# Antibody Fv design against a Burkholderiales DUF3551 domain-containing protein

Target sequence, possibly a single domain of the protein: MKRAFWSLVARPLLLASTLATTVVSAGTCPGMPDSQIPAACQSKATAMSQAAYTTVYNAVIQSCAPSGAPNCPYYADQEATKVKNSVYATQYNQCISSGGPC

Starting Fv (heavy chain H: and light chain L:, each numbered sequentially): VH: EVQLVESGGGLVQPGGSLRLSCAASGFTFSDYFMTWVRQAPGKGLEWVSVIFYSGRSYYADSVKGRFTISRHNSKNTLFLQMNSLRAEDTAVYYCARGTKEFAFDVWGQGTTVTVSS VL: DIQMTQSPSSLSASVGDRVTITCRASQSIENYLNWYQQKPGKAPKLLIFAASSLATGAPSRFSGSGSGTDFTLTISSLQPEDFATYYCQQSYNFLPVTFGQGTKLEIK

Predicted starting complex, target first:
Amino acid sequence: MKRAFWSLVARPLLLASTLATTVVSAGTCPGMPDSQIPAACQSKATAMSQAAYTTVYNAVIQSCAPSGAPNCPYYADQEATKVKNSVYATQYNQCISSGGPC
Amino acid sequence: EVQLVESGGGLVQPGGSLRLSCAASGFTFSDYFMTWVRQAPGKGLEWVSVIFYSGRSYYADSVKGRFTISRHNSKNTLFLQMNSLRAEDTAVYYCARGTKEFAFDVWGQGTTVTVSS
Amino acid sequence: DIQMTQSPSSLSASVGDRVTITCRASQSIENYLNWYQQKPGKAPKLLIFAASSLATGAPSRFSGSGSGTDFTLTISSLQPEDFATYYCQQSYNFLPVTFGQGTKLEIK
């Protein structure tokens, strides 16, 4: 199983999940001062990126373990961390551009 | 120039606690998984714990539930919190850097933990 | 858990001798086998990784061979500075990582 394959597969799932969340939660938060928006976006991006980590980690384990490959937890952590970092950057920037997490 | 330096060892009574530190320099700490390995006096090497990039960690059965490995990537530091210490935990504790080939290519000098009444 | 058994526990040899040390895994570990040298009072030093790959800074007189369950570390011409304890370590499974019990090499 190639690392690029797992990253490409995991990213579409995460984007679909974030699009569903965005439809429910789009827009600015009434009453939030502009000075609080970066911290609020950081909090949202952190939560979403951790969820992405867990999803990818479990997906890689489920794919790796049956293949008989050694050290599946190492590869799962490595790929999940890459996706986590990518999701954080995307979600933080989208949140800032939208004027907040709501 | 790649270097790991352990600290925090000492004499402690059974049931006590110690926190070991491992300071890393000369490499991008966040790119590596890290481990603790110990060696009792006159004995061989025993793996203690490993921590991966995300902070996900694993423990030897002999320390599970008593020891906690952690890392602070922005400060290039690895930690081992040791609670409920026992006489059999007496050892030199080494930190080591893991490679993508699953070897430990850089080791610290070790820090000594002595657990006795 | 994967048990690693080294043989012999200790040996004595003369400068210039060819020395072999063996390591056996309780199950196949493919080539996920590393060798370390530890001199008294010092930290271990990586010599061989992936069963046969020479680590950076390790002398070329050291070589590793084997795959599956049986592995050998060879010193082609023993030098006085090779007095040490040698450990094998499997990295096939990090849950747990396991070491051999060590082989003490004494120079006559």

No experiments stand behind the structures or binding outcomes given here; all are computed predictions.

## Trial 1: L:Y92S

Applied to the starting design, L:Y92S was predicted to be detrimental to binding. In CDR-L3, L:Tyr92 had rested against Pro70 in a target loop, whereas the serine variant could not be placed reliably on the target. Aromatic rings stack well on proline, and serine was probably too small to replace that surface. The starting design remained the working design.

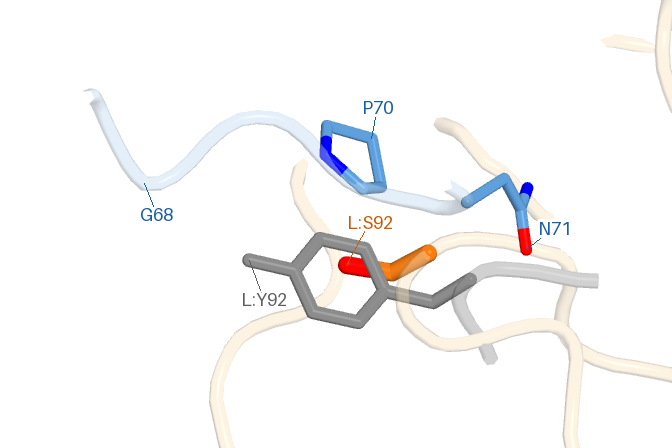
L:Y92S overlaid on the earlier pose near target Gly68, Pro70 and Asn71, with the old side chain gray, the new one orange and target residues blue. Throughout, dashed lines are the polar contacts of just the one model drawn; a bond that most other predictions lack is treated as absent in the text.

## Trial 2: L:Y92L

The L:Y92L variant was predicted to bind less avidly than the working design. Leucine offered hydrophobic bulk in place of the ring that met target Pro70, but no dependable binding mode emerged. Hydrophobicity alone seemed insufficient here, and the tyrosine stayed.

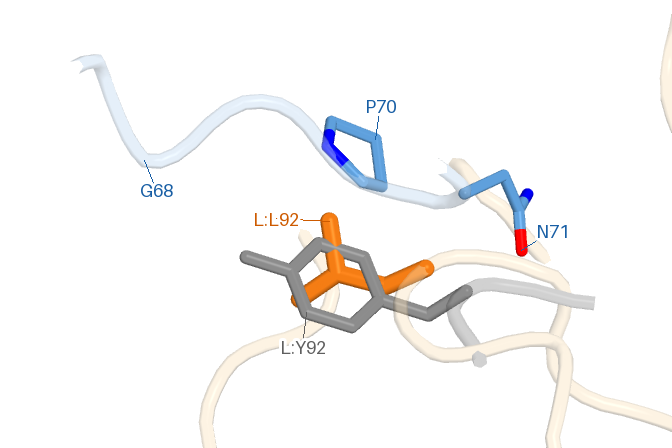
L:Y92L overlaid on the earlier pose, with target Gly68, Pro70 and Asn71.

## Trial 3: H:S54G and H:R56M

The form carrying both H:S54G and H:R56M was predicted to grip the target more tightly. In CDR-H2, H:Ser54 had touched target Tyr53 and hydrogen-bonded to it and to Asp77. H:Gly54 instead bonded through its backbone to target Asp77 and Thr81. H:Arg56 had hydrogen-bonded to target Tyr53 and lain against Tyr57, while H:Met56 gave up the bond and nestled against both rings.

Glycine may have let the loop approach the helical surface more closely, and methionine's flexible, nonpolar side chain suits aromatic neighbours. Neither change was tested alone, so the credit could not be divided. Both entered the working design.

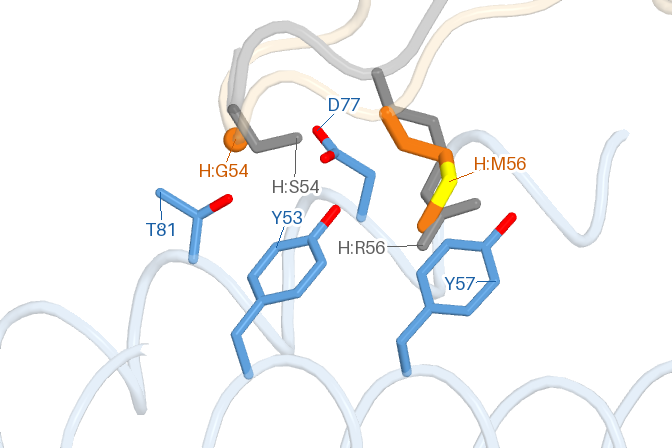
H:S54G and H:R56M with target Tyr53, Tyr57, Asp77 and Thr81.

## Trial 4: L:Y92P

L:Y92P was predicted to be severely detrimental to binding. In the updated working design, L:Tyr92 both contacted target Pro70 and made a backbone hydrogen bond to Asn71. With proline, the complex could not be modelled with confidence. Besides removing the aromatic ring, proline restricts the backbone and may have distorted CDR-L3. The change was dropped.

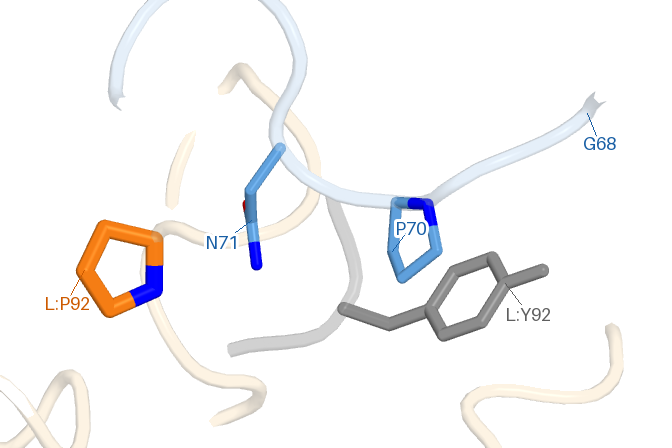
L:Y92P superimposed on the earlier pose beside target Gly68, Pro70 and Asn71.

## Trial 5: L:Y92D

The L:Y92D variant was expected to bind less avidly than the working design. The tyrosine's contacts with target Pro70 and Asn71 gave way to an uncertain pose. A short, charged side chain is a poor partner for a proline ring, and all the replacements at this position were consistent with a need for an aromatic face. L:Tyr92 was retained.

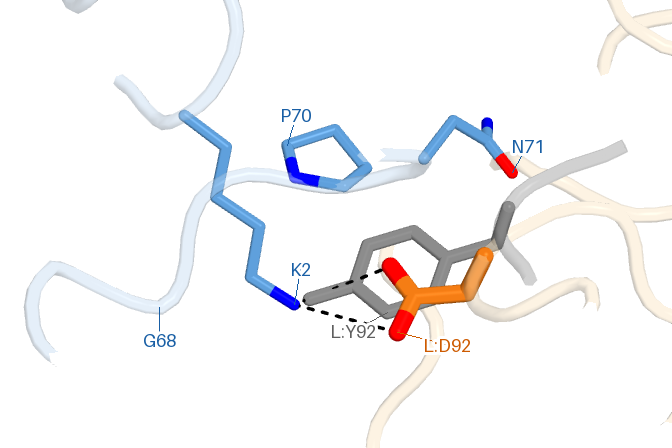
L:Y92D with target Lys2, Gly68, Pro70 and Asn71.

## Trial 6: L:F94I

The L:F94I form gripped the target more tightly in the prediction. L:Phe94, in CDR-L3, had contributed only a backbone hydrogen bond to target Asn71. Isoleucine preserved that bond and also settled against the asparagine, suggesting that a compact, branched side chain fitted this spot better than a ring. The change was carried forward.

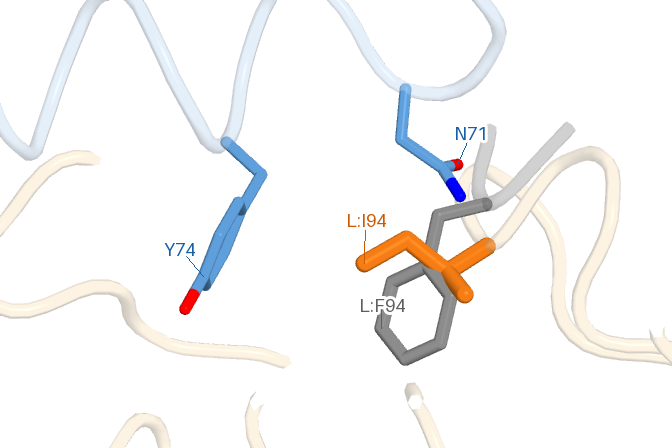
L:F94I beside target Asn71 and Tyr74.

## Trial 7: H:K100L

Applied to the working design, H:K100L was predicted to hinder binding. H:Lys100, in CDR-H3, had only grazed target Tyr74, and leucine made similarly marginal contact with Tyr74 and Arg3. These contacts did not explain the loss. The lysine was kept.

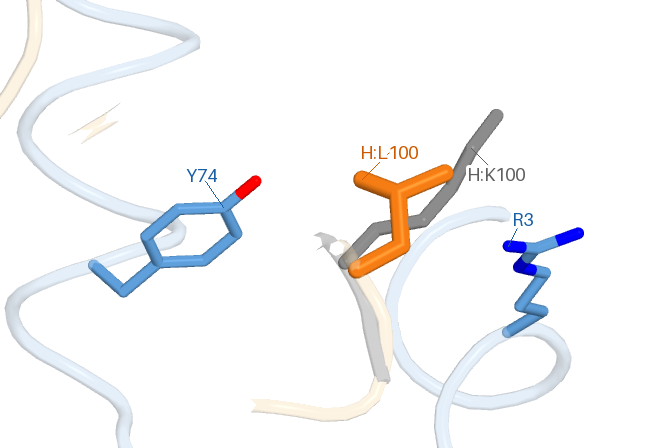
H:K100L near target Arg3 and Tyr74, with the old binder overlaid on the new pose.

## Trial 8: H:F52K

The H:F52K variant was predicted to bind less avidly than the working design. H:Phe52, in CDR-H2, had lain against target Pro73, Tyr74 and Asp77. Lysine stayed against Asp77, formed a salt bridge with it and hydrogen-bonded to target Thr81, but it did so in a different binding pose and without the Pro73 and Tyr74 contacts. The new polar bonds apparently did not make up for the lost aromatic packing, and the change was discarded.

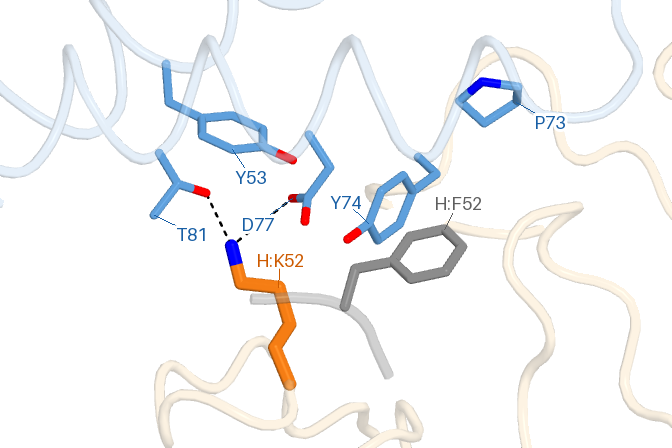
H:F52K with target Tyr53, Pro73, Tyr74, Asp77 and Thr81.

## Trial 9: L:I94T

The L:I94T form was predicted to grip the target far less tightly. Isoleucine had supplied close packing and a backbone hydrogen bond at target Asn71, while threonine left no trustworthy pose. Threonine is also beta-branched, but it is smaller and polar. Since phenylalanine had supported a defined complex too, nonpolar bulk probably mattered more than branching. L:Ile94 stayed.

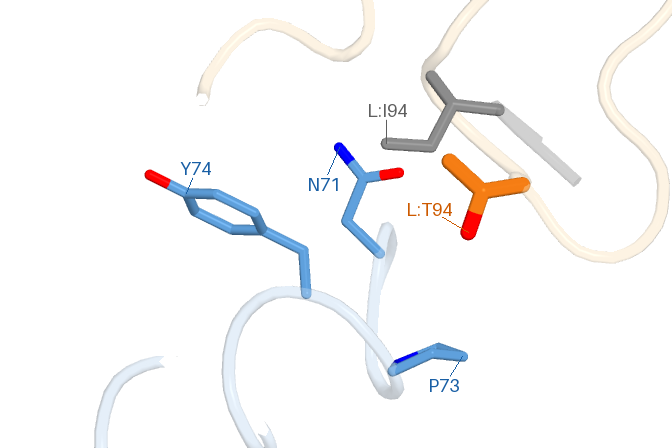
L:I94T with target Asn71, Pro73 and Tyr74.

## Trial 10: L:S91T

L:S91T was predicted to be roughly neutral for binding. Serine and threonine at this CDR-L3 position made the same backbone hydrogen bond to target Asn71. The extra methyl group appeared to be tolerated without adding a contact, and the working design kept its serine.

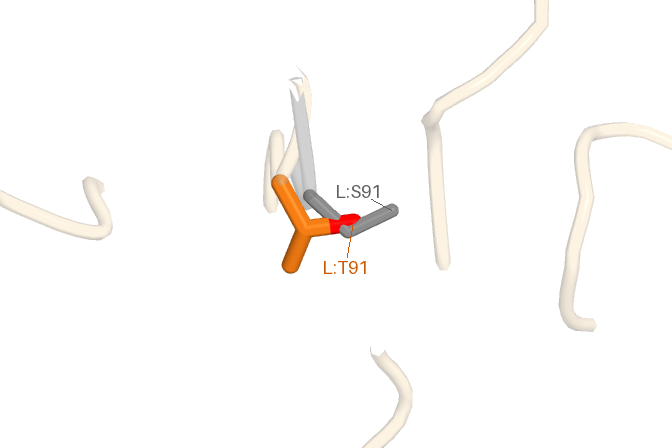
L:S91T, with no target residue close enough to be drawn.

## Trial 11: H:Y58L

The H:Y58L variant was expected to bind far less avidly than the working design. H:Tyr58, in CDR-H2, had hydrogen-bonded to target Tyr57, and with leucine the binder's placement became uncertain. Leucine has neither the hydroxyl nor the ring, so the loss of either could have been responsible. The change was not adopted.

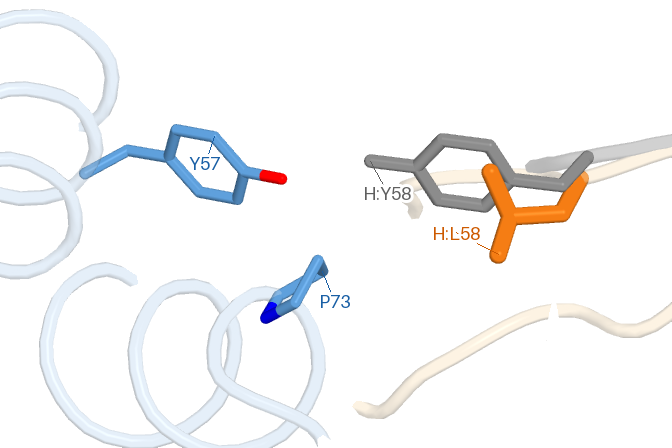
H:Y58L overlaid on the earlier pose, with target Tyr57 and Pro73.

## Trial 12: L:S91H

The L:S91H form was modelled as gripping the target much less tightly. Where serine had made a backbone hydrogen bond to target Asn71, histidine yielded no reliable complex. Given that threonine was tolerated, the likeliest reading was that the bulkier ring crowded the loop and disturbed its fit around Asn71. L:Ser91 remained.

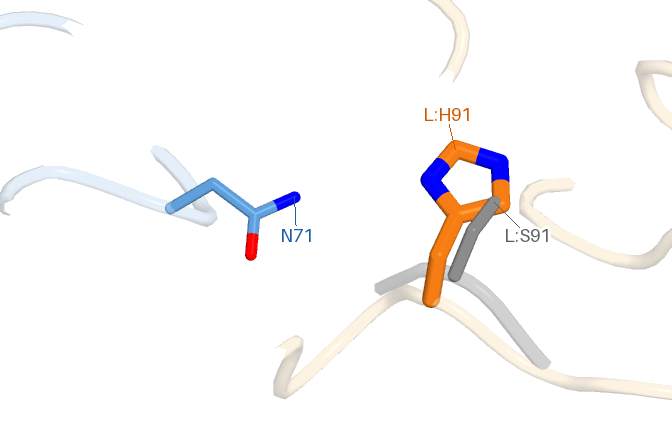
L:S91H superimposed on the earlier pose beside target Asn71.

## Trial 13: H:F52N and L:Y92L

Together, H:F52N and L:Y92L were predicted to be highly detrimental to binding. They removed the H:Phe52 ring from target Pro73, Tyr74 and Asp77, and the L:Tyr92 ring from target Pro70, leaving no credible pose. L:Y92L had already fared worse alone in an earlier design, but H:F52N was never isolated, so its share was unknown. Neither change was kept.

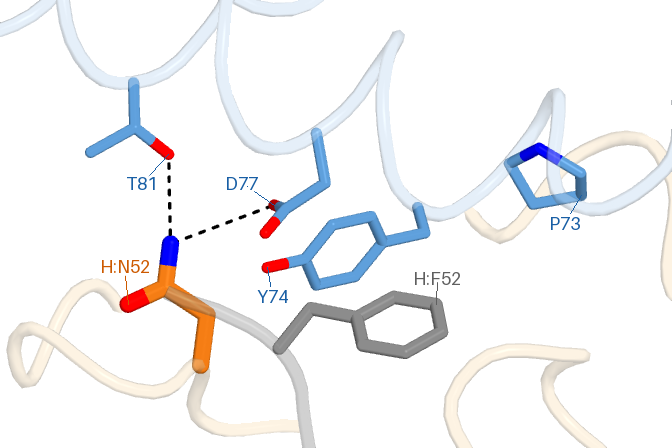
H:F52N with target Pro73, Tyr74, Asp77 and Thr81.

## Trial 14: H:G54P

The H:G54P variant was predicted to bind far less avidly than the working design. Glycine had made backbone hydrogen bonds to target Asp77 and Thr81, and no well-defined complex was found with proline. Proline lacks an amide hydrogen and cannot adopt many of glycine's conformations, either of which could have disrupted this part of CDR-H2. The glycine stayed.

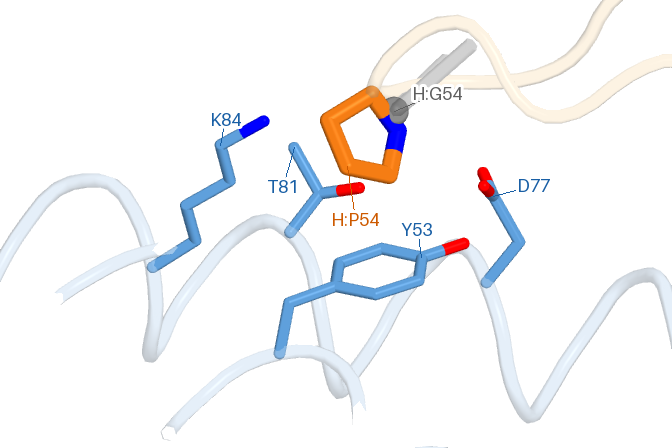
H:G54P overlaid on the earlier pose near target Tyr53, Asp77, Thr81 and Lys84.

## Trial 15: H:Y53L

The H:Y53L form was predicted to grip the target more tightly. H:Tyr53, in CDR-H2, had hydrogen-bonded to target Tyr74 and leaned on Tyr74 and Gln78. Leucine gave up those interactions, retained the backbone hydrogen bond to target Asp77 and fitted against Thr81. The smaller aliphatic side chain may have seated the loop better along the helix, at the price of a shorter reach. It joined the working design.

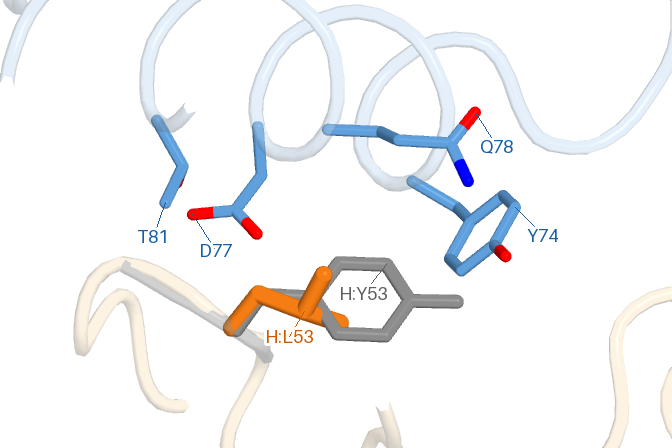
H:Y53L with target Tyr74, Asp77, Gln78 and Thr81.

## Trial 16: H:F102I

Applied to the working design, H:F102I was predicted to impair binding. H:Phe102, in CDR-H3, had spanned target Asn71, Tyr74 and Tyr75. Isoleucine reached Asn71 and Tyr74 but not Tyr75, and the backbone hydrogen bond from H:Gly54 to target Thr81 also disappeared. The broad ring was probably needed to cover this aromatic patch, and it was retained.

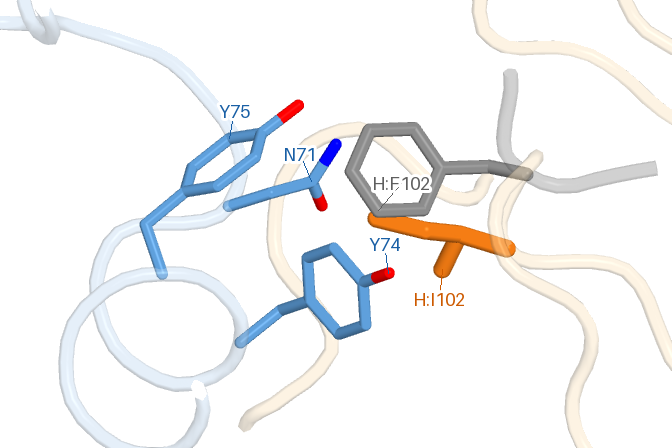
H:F102I beside target Asn71, Tyr74 and Tyr75.

## Trial 17: L:L95V

The L:L95V variant was expected to bind more avidly than the working design. Leucine and valine at this CDR-L3 position both touched target Pro73, so the local contact did not explain the gain. Elsewhere, new backbone hydrogen bonds linked H:Gly54 to target Lys84 and H:Met56 to target Tyr53, and the main chains of L:Tyr92 and target Asn71 bonded to each other. The shorter side chain may have let both binder chains settle closer to the target. The change was adopted.

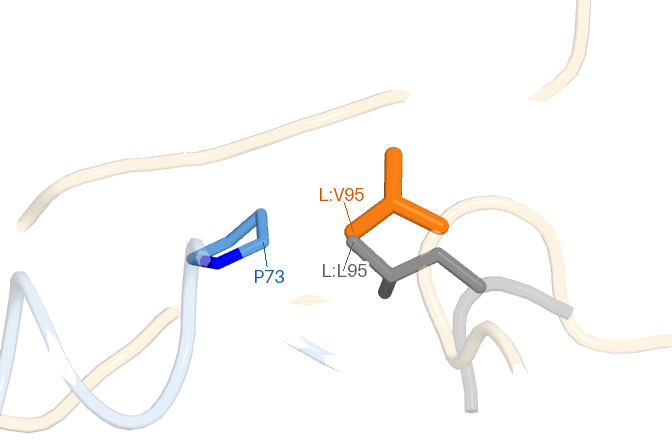
L:L95V beside target Pro73.

## Trial 18: H:L53F

The H:L53F form gripped the target less tightly in the prediction. Phenylalanine kept the backbone hydrogen bond to target Asp77 and traded leucine's Thr81 contact for packing against Tyr74, Asp77 and Gln78. However, the backbone bonds from H:Gly54 to target Lys84 and from H:Met56 to target Tyr53 were lost. As tyrosine had also trailed leucine, an aromatic ring here may have held the rest of CDR-H2 in a less favorable position. H:Leu53 stayed.

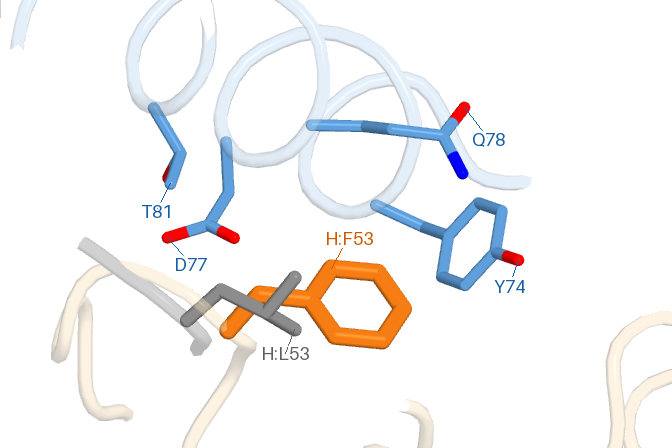
H:L53F with target Tyr74, Asp77, Gln78 and Thr81.

## Final design

The best design was the one from trial 17, carrying H:Y53L, H:S54G, H:R56M, L:F94I and L:L95V. It was predicted to bind far better than the starting design, with a confidently modelled interface.

Final sequence: VH: EVQLVESGGGLVQPGGSLRLSCAASGFTFSDYFMTWVRQAPGKGLEWVSVIFLGGMSYYADSVKGRFTISRHNSKNTLFLQMNSLRAEDTAVYYCARGTKEFAFDVWGQGTTVTVSS VL: DIQMTQSPSSLSASVGDRVTITCRASQSIENYLNWYQQKPGKAPKLLIFAASSLATGAPSRFSGSGSGTDFTLTISSLQPEDFATYYCQQSYNIVPVTFGQGTKLEIK

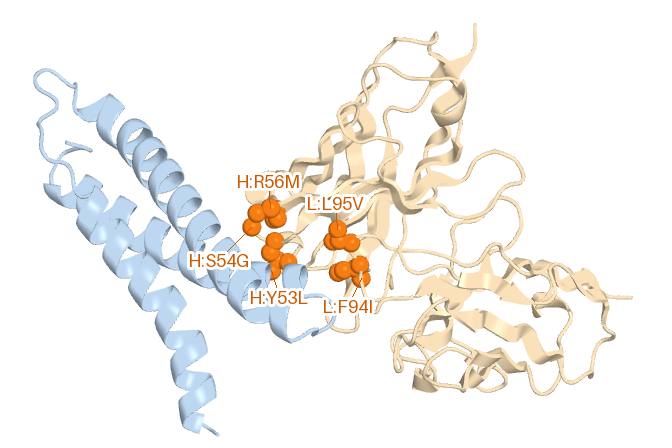
The whole final complex, with the target pale blue, the binder pale orange and side chains that differ from the start shown as orange spheres.

## What the target wants from a binder

The predictions favored aromatic side chains over the target's prolines and tyrosines: H:Phe52 on Pro73 and Tyr74, H:Phe102 across Asn71, Tyr74 and Tyr75, H:Tyr58 at Tyr57 and Pro73, and L:Tyr92 on Pro70. Every variant that replaced one of these was predicted to bind worse, even when it gained a salt bridge. H:Phe33 on target Tyr74 and L:Tyr32 on target Pro70 also contributed contacts but were never varied.

Along the target's helical surface, the models preferred leucine to an aromatic ring at H:53, and the pairing of H:Gly54 with H:Met56. This stretch made backbone hydrogen bonds to target Tyr53, Asp77, Thr81 and Lys84. Around target Asn71 and Pro73, they favored a small residue at L:91, isoleucine at L:94 and valine at L:95.

The predictions argued against proline at H:54 or L:92, a bulky residue at L:91, a small polar one at L:94 and, for unclear reasons, leucine in place of H:Lys100. Overall, they favored keeping the aromatic anchors and fitting compact or flexible nonpolar residues around them, so that the loop backbones could hydrogen-bond to the target.